A surface that places greasy side chains beside charged ones poses an awkward chemical problem: a binder has to cover the first without stripping water from the second and offering nothing in return. The site here, on the toxin CcdB from Stenotrophomonas, was of this kind, with valine-rich strands bordered by polar loops. The binder was a nanobody, numbered sequentially along its chain rather than by an antibody scheme.

Target sequence: MAQYDVFKNPGRNPAIPYVVDVQSPSLDGYHRRMVVPLVLRAALQDIHHPTLNPLFVIERKQCVLHPLEMVSVPASKLGEPLHSLSAHANTLMDAIDMLISQT

Starting nanobody: EVQLVESGGGLVQPGGSLRLSCAASGYTFSAYANGWYRQAPGKGREFVAAILITGITNYADSVKGRFTISRDNSKNTVYLQMNSLRAEDTAVYYCAAENALGLDSDYWGQGTQVTVSS

Structure prediction before any mutation:
């Protein structure tokens, strides 16, 4: 598994079909992965910040990134990756930077 | 000791309303998302509603528009307002404290019975 890999959500929340791995490759030796929920756009009412909460299409579903709900999970709970968002790395990093780095 | 205690269940006629409460203690309430789940006899536990740490709510399609999840961090309590109840809503309702994913719920309540019958 690698940074920007998308997995099915191993948990029970049906509004969150996927998670994306945002963990640096230098940290691949750990047994946990930092993942960010991808929430179904259809499950959201009004909360959408274009930089913090970017939209992606995954398996033909519109999904919204929620960095404020970022979770550490055991790597063993993540199945096979569905695909990668590496082509959108700048968009993902802008969202994480807004959470952590911007004043 | 972590505890989640559900209350507010009971017998109600179709079309009626109930408000479930889940009182939490023994942990930092605001650091968890909360979920309501239900289990009818002979069936698996199914998702009803969730409220995330950020306050985002979501619902199973079968209850959307009739049920409302909310919470009060000052009282360490999460609520489920159930309106327009139907016989198919009959189940034991469980409160959970979990991450946003609903993965490996750290804490569950004992459940409260809701029965919708004429």
């Amino acid at each position: 598994m690698a940074q920007y890999d998308v997995f099915k959500n191993p948990g029970r929340n049906p509004a969150i079909p996927y998670v994306v791995d945002v963990q640096s490759p230098s940290l691949d030796g750990y047994h946990r992965r930092m993942v960010v929920p991808l929430v179904l756009r259809a499950a959201l009412q009004d909360i959408h910040h274009p930089t913090l909460n970017p939209l992606f299409v995954i398996e033909r579903k519109q999904c919204v990134l929620h960095p404020l709900e970022m979770v550490s999970v055991p790597a063993s709970k993540l199945g096979e990756p569905l695909h990668s968002l590496s082509a959108h790395a700048n968009t993902l990093m802008d969202a994480i930077d807004m959470l952590i780095s911007q004043t | 000791e972590v505890q989640l205690v559900e209350s507010g269940g009971g017998l109600v006629q179709p079309g009626g309303s109930l408000r479930l409460s889940c009182a939490a203690s023994g942990y930092t309430f605001s650091a968890y998302a909360n979920g309501w789940y239900r289990q009818a006899p002979g069936k698996g536990r199914e998702f009803v509603a969730a409220i995330l740490i950020t306050g985002i709510t979501n619902y199973a399609d079968s209850v959307k528009g009739r049920f409302t999840i909310s919470r009060d961090n000052s009282k360490n309590t999460v609520y489920l307002q159930m309106n327009s109840l139907r016989a198919e809503d009959t189940a034991v309702y469980y409160c959970a404290a979990e991450n946003a994913l609903g993965l490996d719920s750290d804490y569950w309540g004992q459940g409260t019975q809701v029965t919708v019958s004429s």

Every structure and effect described here came from computational prediction, and none was measured.

## Round 1: Leu52 and Leu101

L52F and L101N were tried together. In CDR2, Leu52 lay against the target's Glu69. In CDR3, Leu101 touched the target's Asn9, Val19, Pro37 and Val71, while its backbone hydrogen-bonded to Asn9, Arg12 and Asn13. Computed binding dropped sharply, and the starting design was kept. The complex could not be placed reliably, so there were no new contacts to read. Losing a hydrophobic anchor with nothing to compensate was one plausible cause.

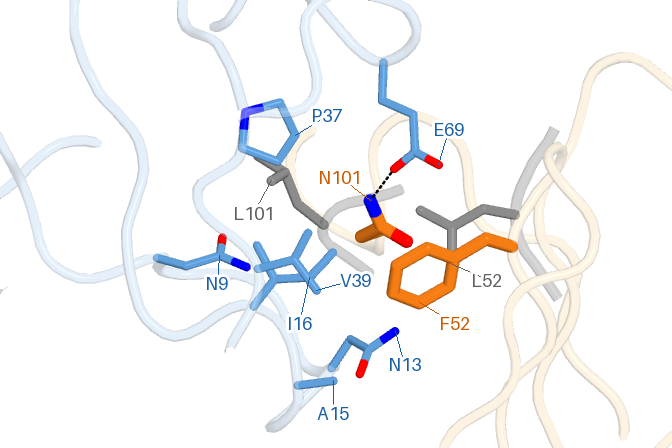
L52F and L101N near the target's Asn9, Pro37 and Glu69, with old side chains in gray, new ones in orange and target residues in blue. The close-ups each come from a single predicted structure, whose polar contacts are dashed; the description keeps to bonds found in a majority of the models.

## Round 2: Asn58 and Leu101

Next, L101N was paired with N58L. The CDR2 residue Asn58 had hydrogen-bonded to the target's Asn13 and touched Ala15. The modelled interface improved, and this became the best design so far. The nanobody shifted position, with Leu58 settling among the target's Ala15, Ile16, Val39, Ala43 and Leu44, and Asn101 making only glancing contacts. Leucine suited that nonpolar patch and may have supplied the anchor missing in round 1.

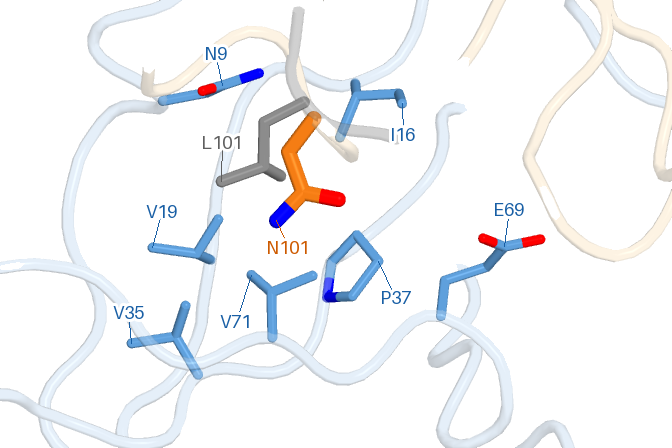
L101N with the target's Asn9, Ile16, Pro37 and Glu69.

## Round 3: Ala100

A100S added a hydroxyl to a CDR3 alanine that rested on the target's Val71. Computed binding held steady, and the mutation was not kept. Serine only grazed Val71, and although the binder's Asp104 gained a salt bridge to the target's Lys77, no net benefit followed.

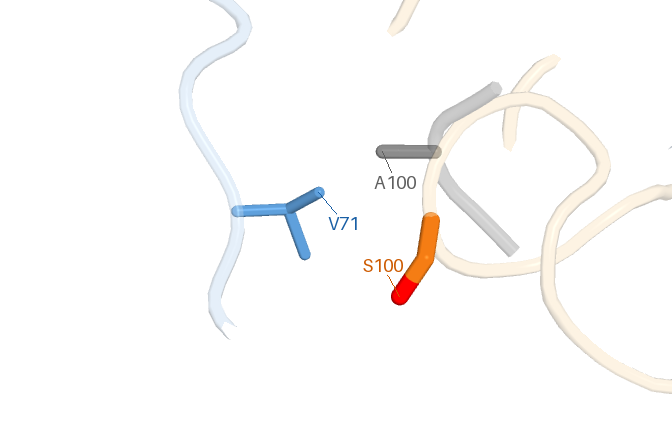
A100S beside the target's Val71.

## Round 4: Ser105 and Asp106

S105D and D106G moved an acid one place along CDR3. Ser105 had no lasting target contact, whereas Asp106 formed a salt bridge with the target's Arg12. The pair was predicted to be helpful and was carried forward. Both new residues made only faint contact, but the binder's Glu98 took over the Arg12 salt bridge, and its Asn101 gained a hydrogen bond to the backbone of the target's Glu69. Glycine's flexibility may have let the loop resettle, though neither mutation was tested alone.

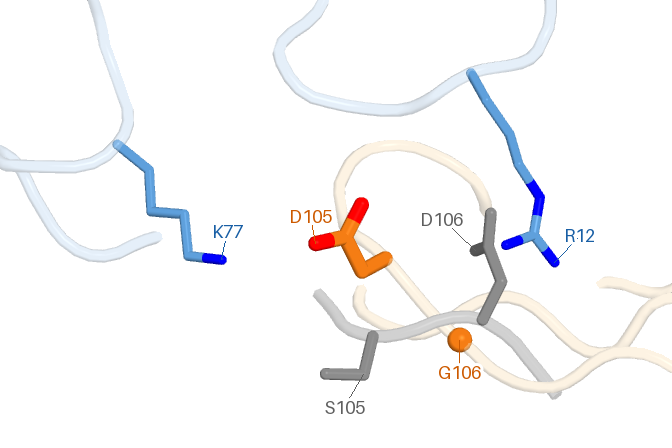
S105D and D106G with the target's Arg12 and Lys77.

## Round 5: Thr54 and Ile56

T54D and I56F both altered CDR2. Thr54 touched the target's Leu68 and hydrogen-bonded to Glu69, while Ile56 lay against His66 and Glu69. Computed binding went down, so both were discarded. Asp54 put a negative charge next to the target's Glu69, and Phe56 retained only the His66 contact. Repulsion in place of a hydrogen bond was the likeliest explanation, although the phenylalanine could have contributed.

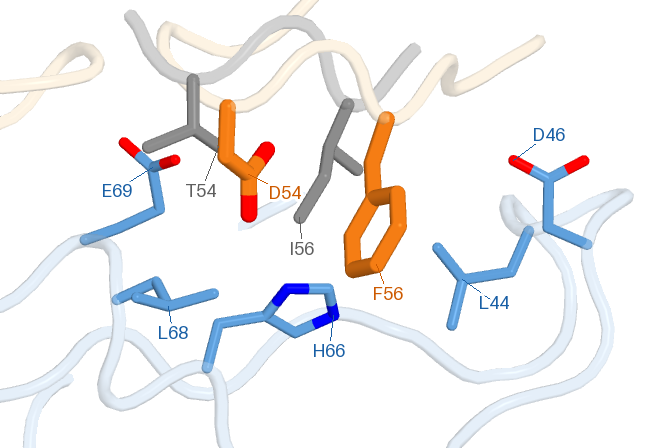
T54D and I56F near the target's His66, Leu68 and Glu69.

## Round 6: Leu52

L52F returned on its own, at a point when Leu52 touched the target's Ile16 and Glu69. The modelled interface improved, giving a new best design so far. Phe52 kept both contacts and also reached the target's Pro37 and Val39, so the larger ring probably covered hydrophobic surface that leucine had left open. Both mutations from round 1 were now in the design: a substitution's value depended on its surroundings.

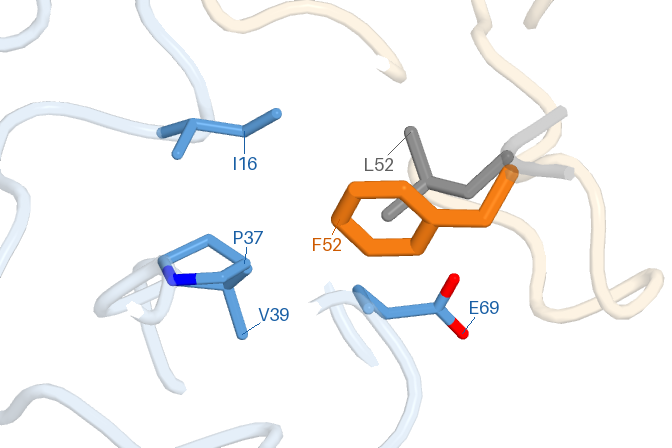
L52F with the target's Ile16, Pro37, Val39 and Glu69.

## Round 7: Ala100

A100S was tried again, with Ala100 now only brushing the target's Val71 and Val73. It was predicted to be harmless but no help, and alanine stayed. Serine skimmed the same valines and the target's Ser72, apparently too loosely for its hydroxyl to matter.

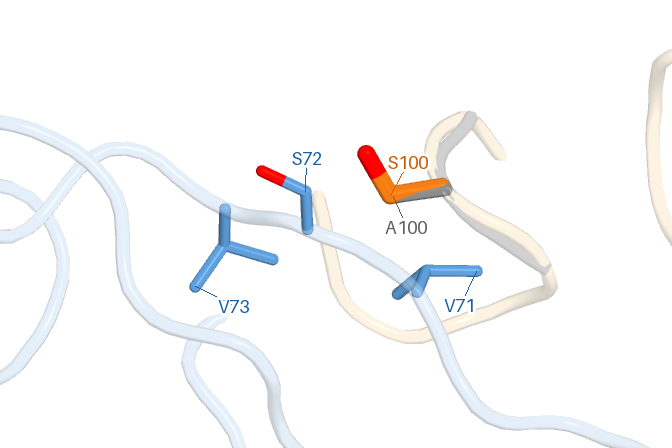
A100S near the target's Val71, Ser72 and Val73.

## Round 8: Tyr59 and Asp104

Y59V came with D104E. Tyr59, in CDR2, touched the target's Gln45 and made a backbone-to-backbone hydrogen bond with Ala43; Asp104 formed a salt bridge with the target's Lys77. Computed binding was essentially unchanged, and neither was adopted. Val59 kept the backbone bond, which needed no particular side chain. Glu104 lost the salt bridge, perhaps offset by new CDR3 hydrogen bonds to the target's Gly11 and Arg12.

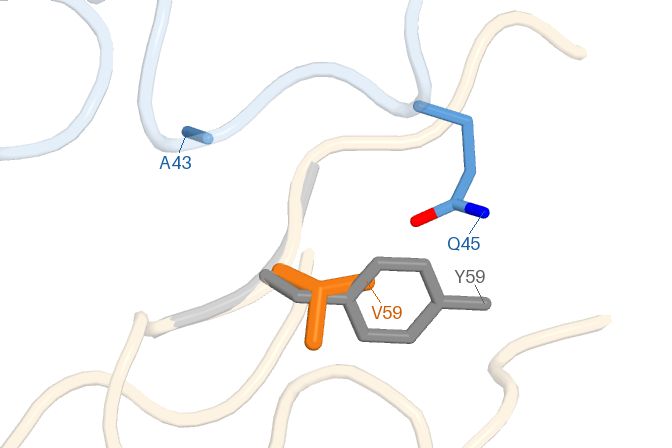
Y59V beside the target's Ala43 and Gln45.

## Round 9: Gly102 and Gly106

G102I and G106Y gave side chains to two CDR3 glycines. The backbone of Gly102 hydrogen-bonded to the target's Asn9, and Gly106 lightly touched Arg12. The modelled interface deteriorated badly, and the glycines stayed. Ile102 reached the target's Pro37 and Val71, while Tyr106 found no stable partner. The binder's Phe52 lost Pro37 and its Leu58 lost Ala43, suggesting that added bulk displaced existing contacts.

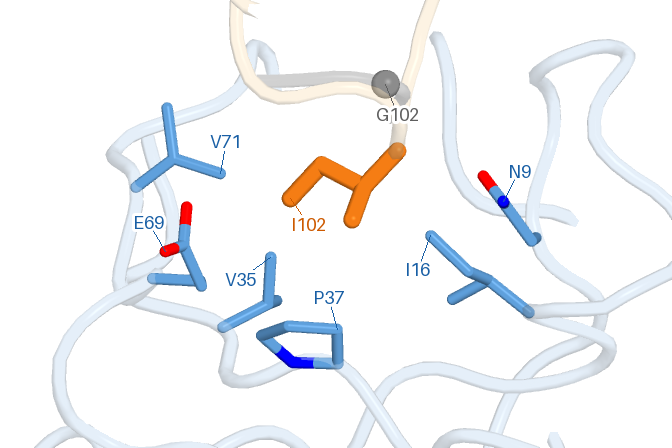
G102I among the target's Asn9, Pro37 and Val71.

## Round 10: Thr54 and Ala100

T54I removed the hydroxyl that bonded to the target's Glu69, and A100V enlarged the alanine lying near the target's Val71 and Val73. Together they were predicted to be very harmful and were rejected. Ile54 touched only the target's Leu68, and Val100 leaned on Val71, while the binder's Phe52 again left Pro37. Depriving the glutamate of a donor probably hurt, but crowding at position 100 could not be excluded.

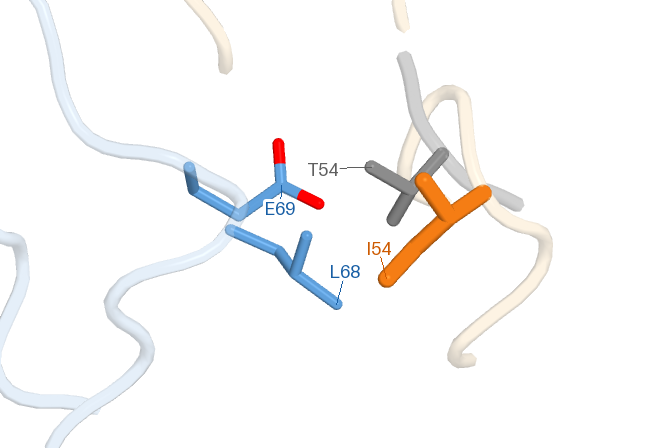
T54I beside the target's Leu68 and Glu69.

## Round 11: Gly106

G106E placed an acid where glycine had just grazed the target's Arg12. Computed binding fell steeply, and glycine remained. Glu106 did form a salt bridge with Arg12, but the binder lost hydrogen bonds from Ala97 to Arg12 and from Asn101 to the Glu69 backbone, along with Phe52's contact with Pro37. With aspartate and tyrosine also present in poorer designs, the loop seemed to need glycine's small size or flexibility more than another ion pair.

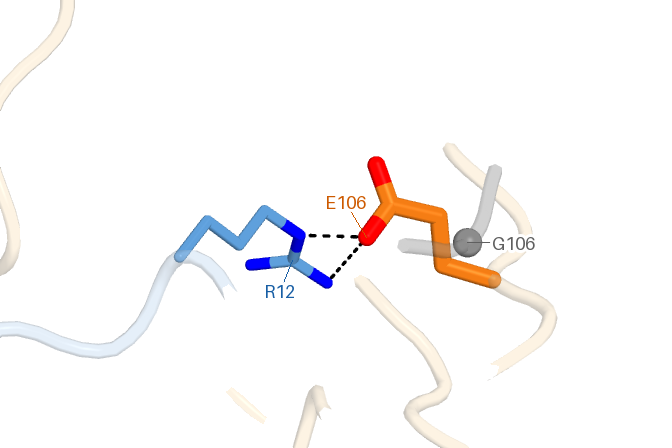
G106E next to the target's Arg12.

## Round 12: Ala100 and Asn101

A100Y and N101R enlarged neighboring CDR3 residues. Ala100 sat loosely by the target's Val71 and Val73, and Asn101 hydrogen-bonded to both the backbone and side chain of the target's Glu69. The modelled interface deteriorated markedly, so neither was kept. Tyr100 reached the target's Val73 and Lys77, while Arg101 lay against Glu69 and Val71 without a salt bridge. The binder's Phe52 and Leu103 both lost Pro37, as though the large side chains had wedged the surfaces apart.

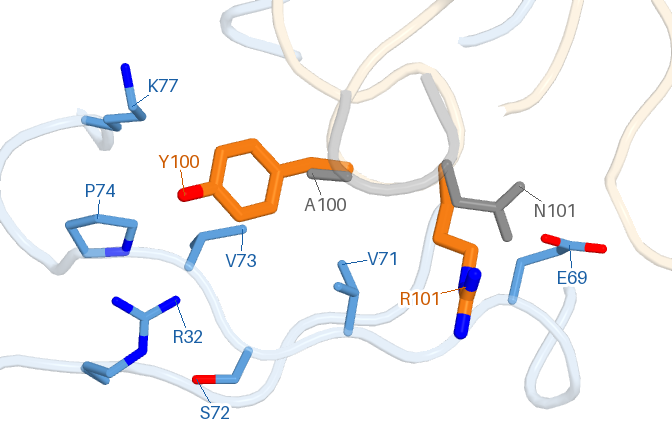
A100Y and N101R with the target's Glu69, Val71, Val73 and Lys77.

## Round 13: Ala97 and Glu98

A97W and E98Q changed the start of CDR3, where both residues held the target's Arg12, Ala97 through its backbone and Glu98 through a salt bridge. Computed binding went far down, and the pair was dropped. Neither Trp97 nor Gln98 kept a consistent target contact. Glutamine lacked the charge to pair with arginine, and tryptophan may have distorted the base of the loop; their effects could not be separated.

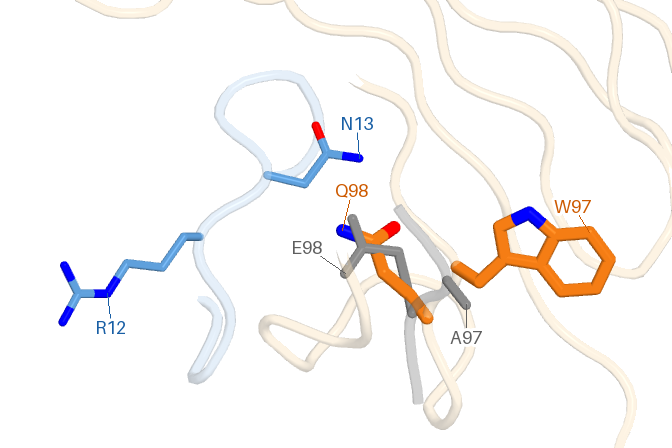
A97W and E98Q near the target's Arg12 and Asn13.

## Round 14: Leu103 and Tyr107

L103D and Y107D introduced two acids into CDR3. Leu103 covered the target's Val19, Pro37 and Val71, the patch that the binder's Leu101 had originally occupied, and the backbone of Tyr107 hydrogen-bonded to the target's Arg12. The change was predicted to be severely harmful and was set aside. Asp103 had no lasting contact, and Asp107 merely brushed Arg12. Burying a carboxylate among nonpolar groups is costly, which probably explained Asp103's withdrawal and may have accounted for much of the loss.

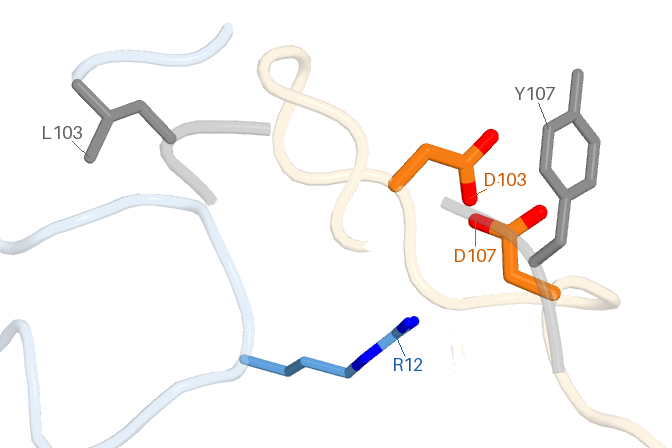
L103D and Y107D with the target's Arg12, the old binder laid onto the new pose.

## Round 15: Thr54

T54S removed a methyl group from the threonine that touched the target's Leu68 and hydrogen-bonded to Glu69. Computed binding stayed level, and threonine was retained. Ser54 lost the close packing but preserved the hydrogen bond, suggesting that the hydroxyl was the useful part, consistent with rounds 5 and 10.

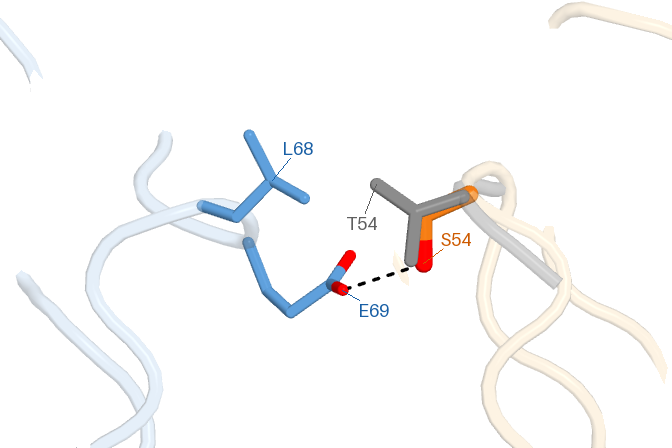
T54S beside the target's Leu68 and Glu69.

## Round 16: Ala50 and Tyr59

A50L and Y59D were combined in CDR2. Ala50 had faint contact with the target's Asn13, and Tyr59 met the target's Ala43 and Gln45. The modelled interface neither improved nor deteriorated, so the best design so far stood. Leu50 touched the target's Asn13 and Ile16, a gain possibly cancelled by Phe52 slipping off Pro37. Like valine before it, Asp59 kept the backbone bond to the target's Ala43.

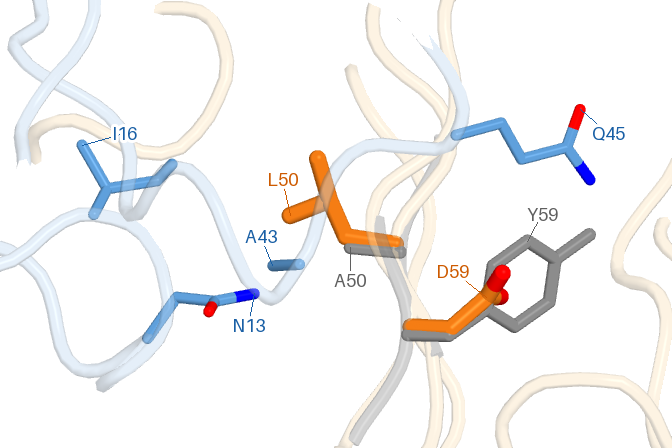
A50L and Y59D with the target's Asn13, Ile16, Ala43 and Gln45.

## Round 17: Ile53 and Leu58

I53T altered a residue that only skirted the target's Glu69, while L58I reshaped the one nestled among the target's Ala15, Ile16, Val39, Ala43 and Leu44. Computed binding declined, and both were left behind. Thr53 stayed peripheral, and Ile58 kept every contact except Ala15. Isoleucine branches closer to the backbone and may have fitted less well, although the threonine could have shared responsibility.

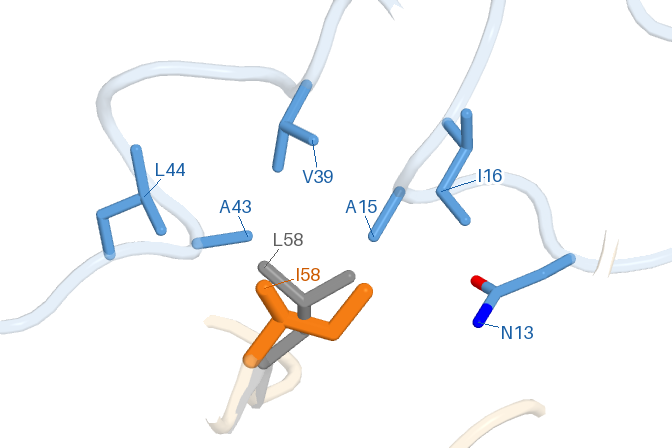
L58I among the target's Ala15, Ile16, Val39, Ala43 and Leu44.

## Round 18: Thr54 and Ile56

T54S was now paired with I56N. Thr54 still touched the target's Leu68 and bonded to Glu69, while Ile56 lay loosely near Leu44, His66 and Glu69. Computed binding went up, and both mutations were kept. Ser54 maintained its hydrogen bond, and Asn56 added another to the target's Glu69. Since T54S alone had made no difference, the gain probably came from replacing a poorly engaged hydrophobe with a donor for that carboxylate.

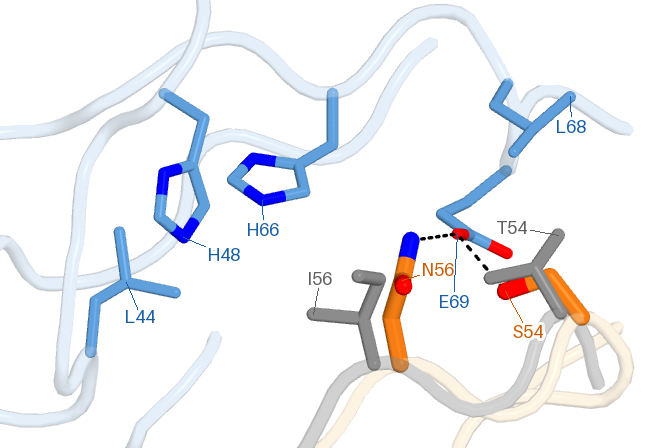
T54S and I56N near the target's His66, Leu68 and Glu69.

## What the predictions favored

The round 18 design was the best overall, with a confidently modelled interface and far better predicted binding than the start. It carried L52F, T54S, I56N, N58L, L101N, S105D and D106G.

Final nanobody: EVQLVESGGGLVQPGGSLRLSCAASGYTFSAYANGWYRQAPGKGREFVAAIFISGNTLYADSVKGRFTISRDNSKNTVYLQMNSLRAEDTAVYYCAAENANGLDDGYWGQGTQVTVSS

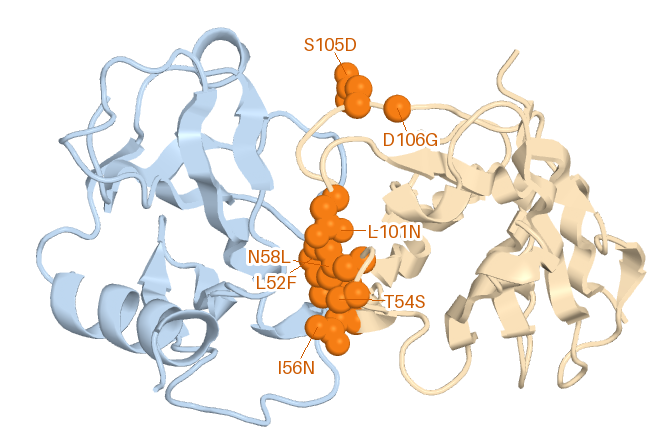
The whole final complex, with the target in pale blue, the binder in pale orange and side chains that differ from the start as orange spheres.

The predictions favored three well-fitted hydrophobic side chains on the binder: Phe52 over the target's Ile16, Pro37 and Val39, Leu58 in the patch from Ala15 to Leu44, and Leu103 against Val19, Pro37 and Val71. Around them, the target's Glu69 was best served by neutral hydrogen-bond donors, namely the binder's Ser54 or Thr54, Asn56 and Asn101. The target's Arg12 paired with the binder's Glu98 and the backbones of Ala97 and Tyr107. Binder positions 59 and 104 appeared more forgiving.

The predictions also favored keeping CDR3 compact, with a small residue at 100 and glycines at 102 and 106, though the evidence for 100 and 102 came largely from paired mutations. The changes to avoid were an acid beside the target's Glu69, a charge on the hydrophobic patch, and any added contact, even a salt bridge, that came at the expense of the surrounding network.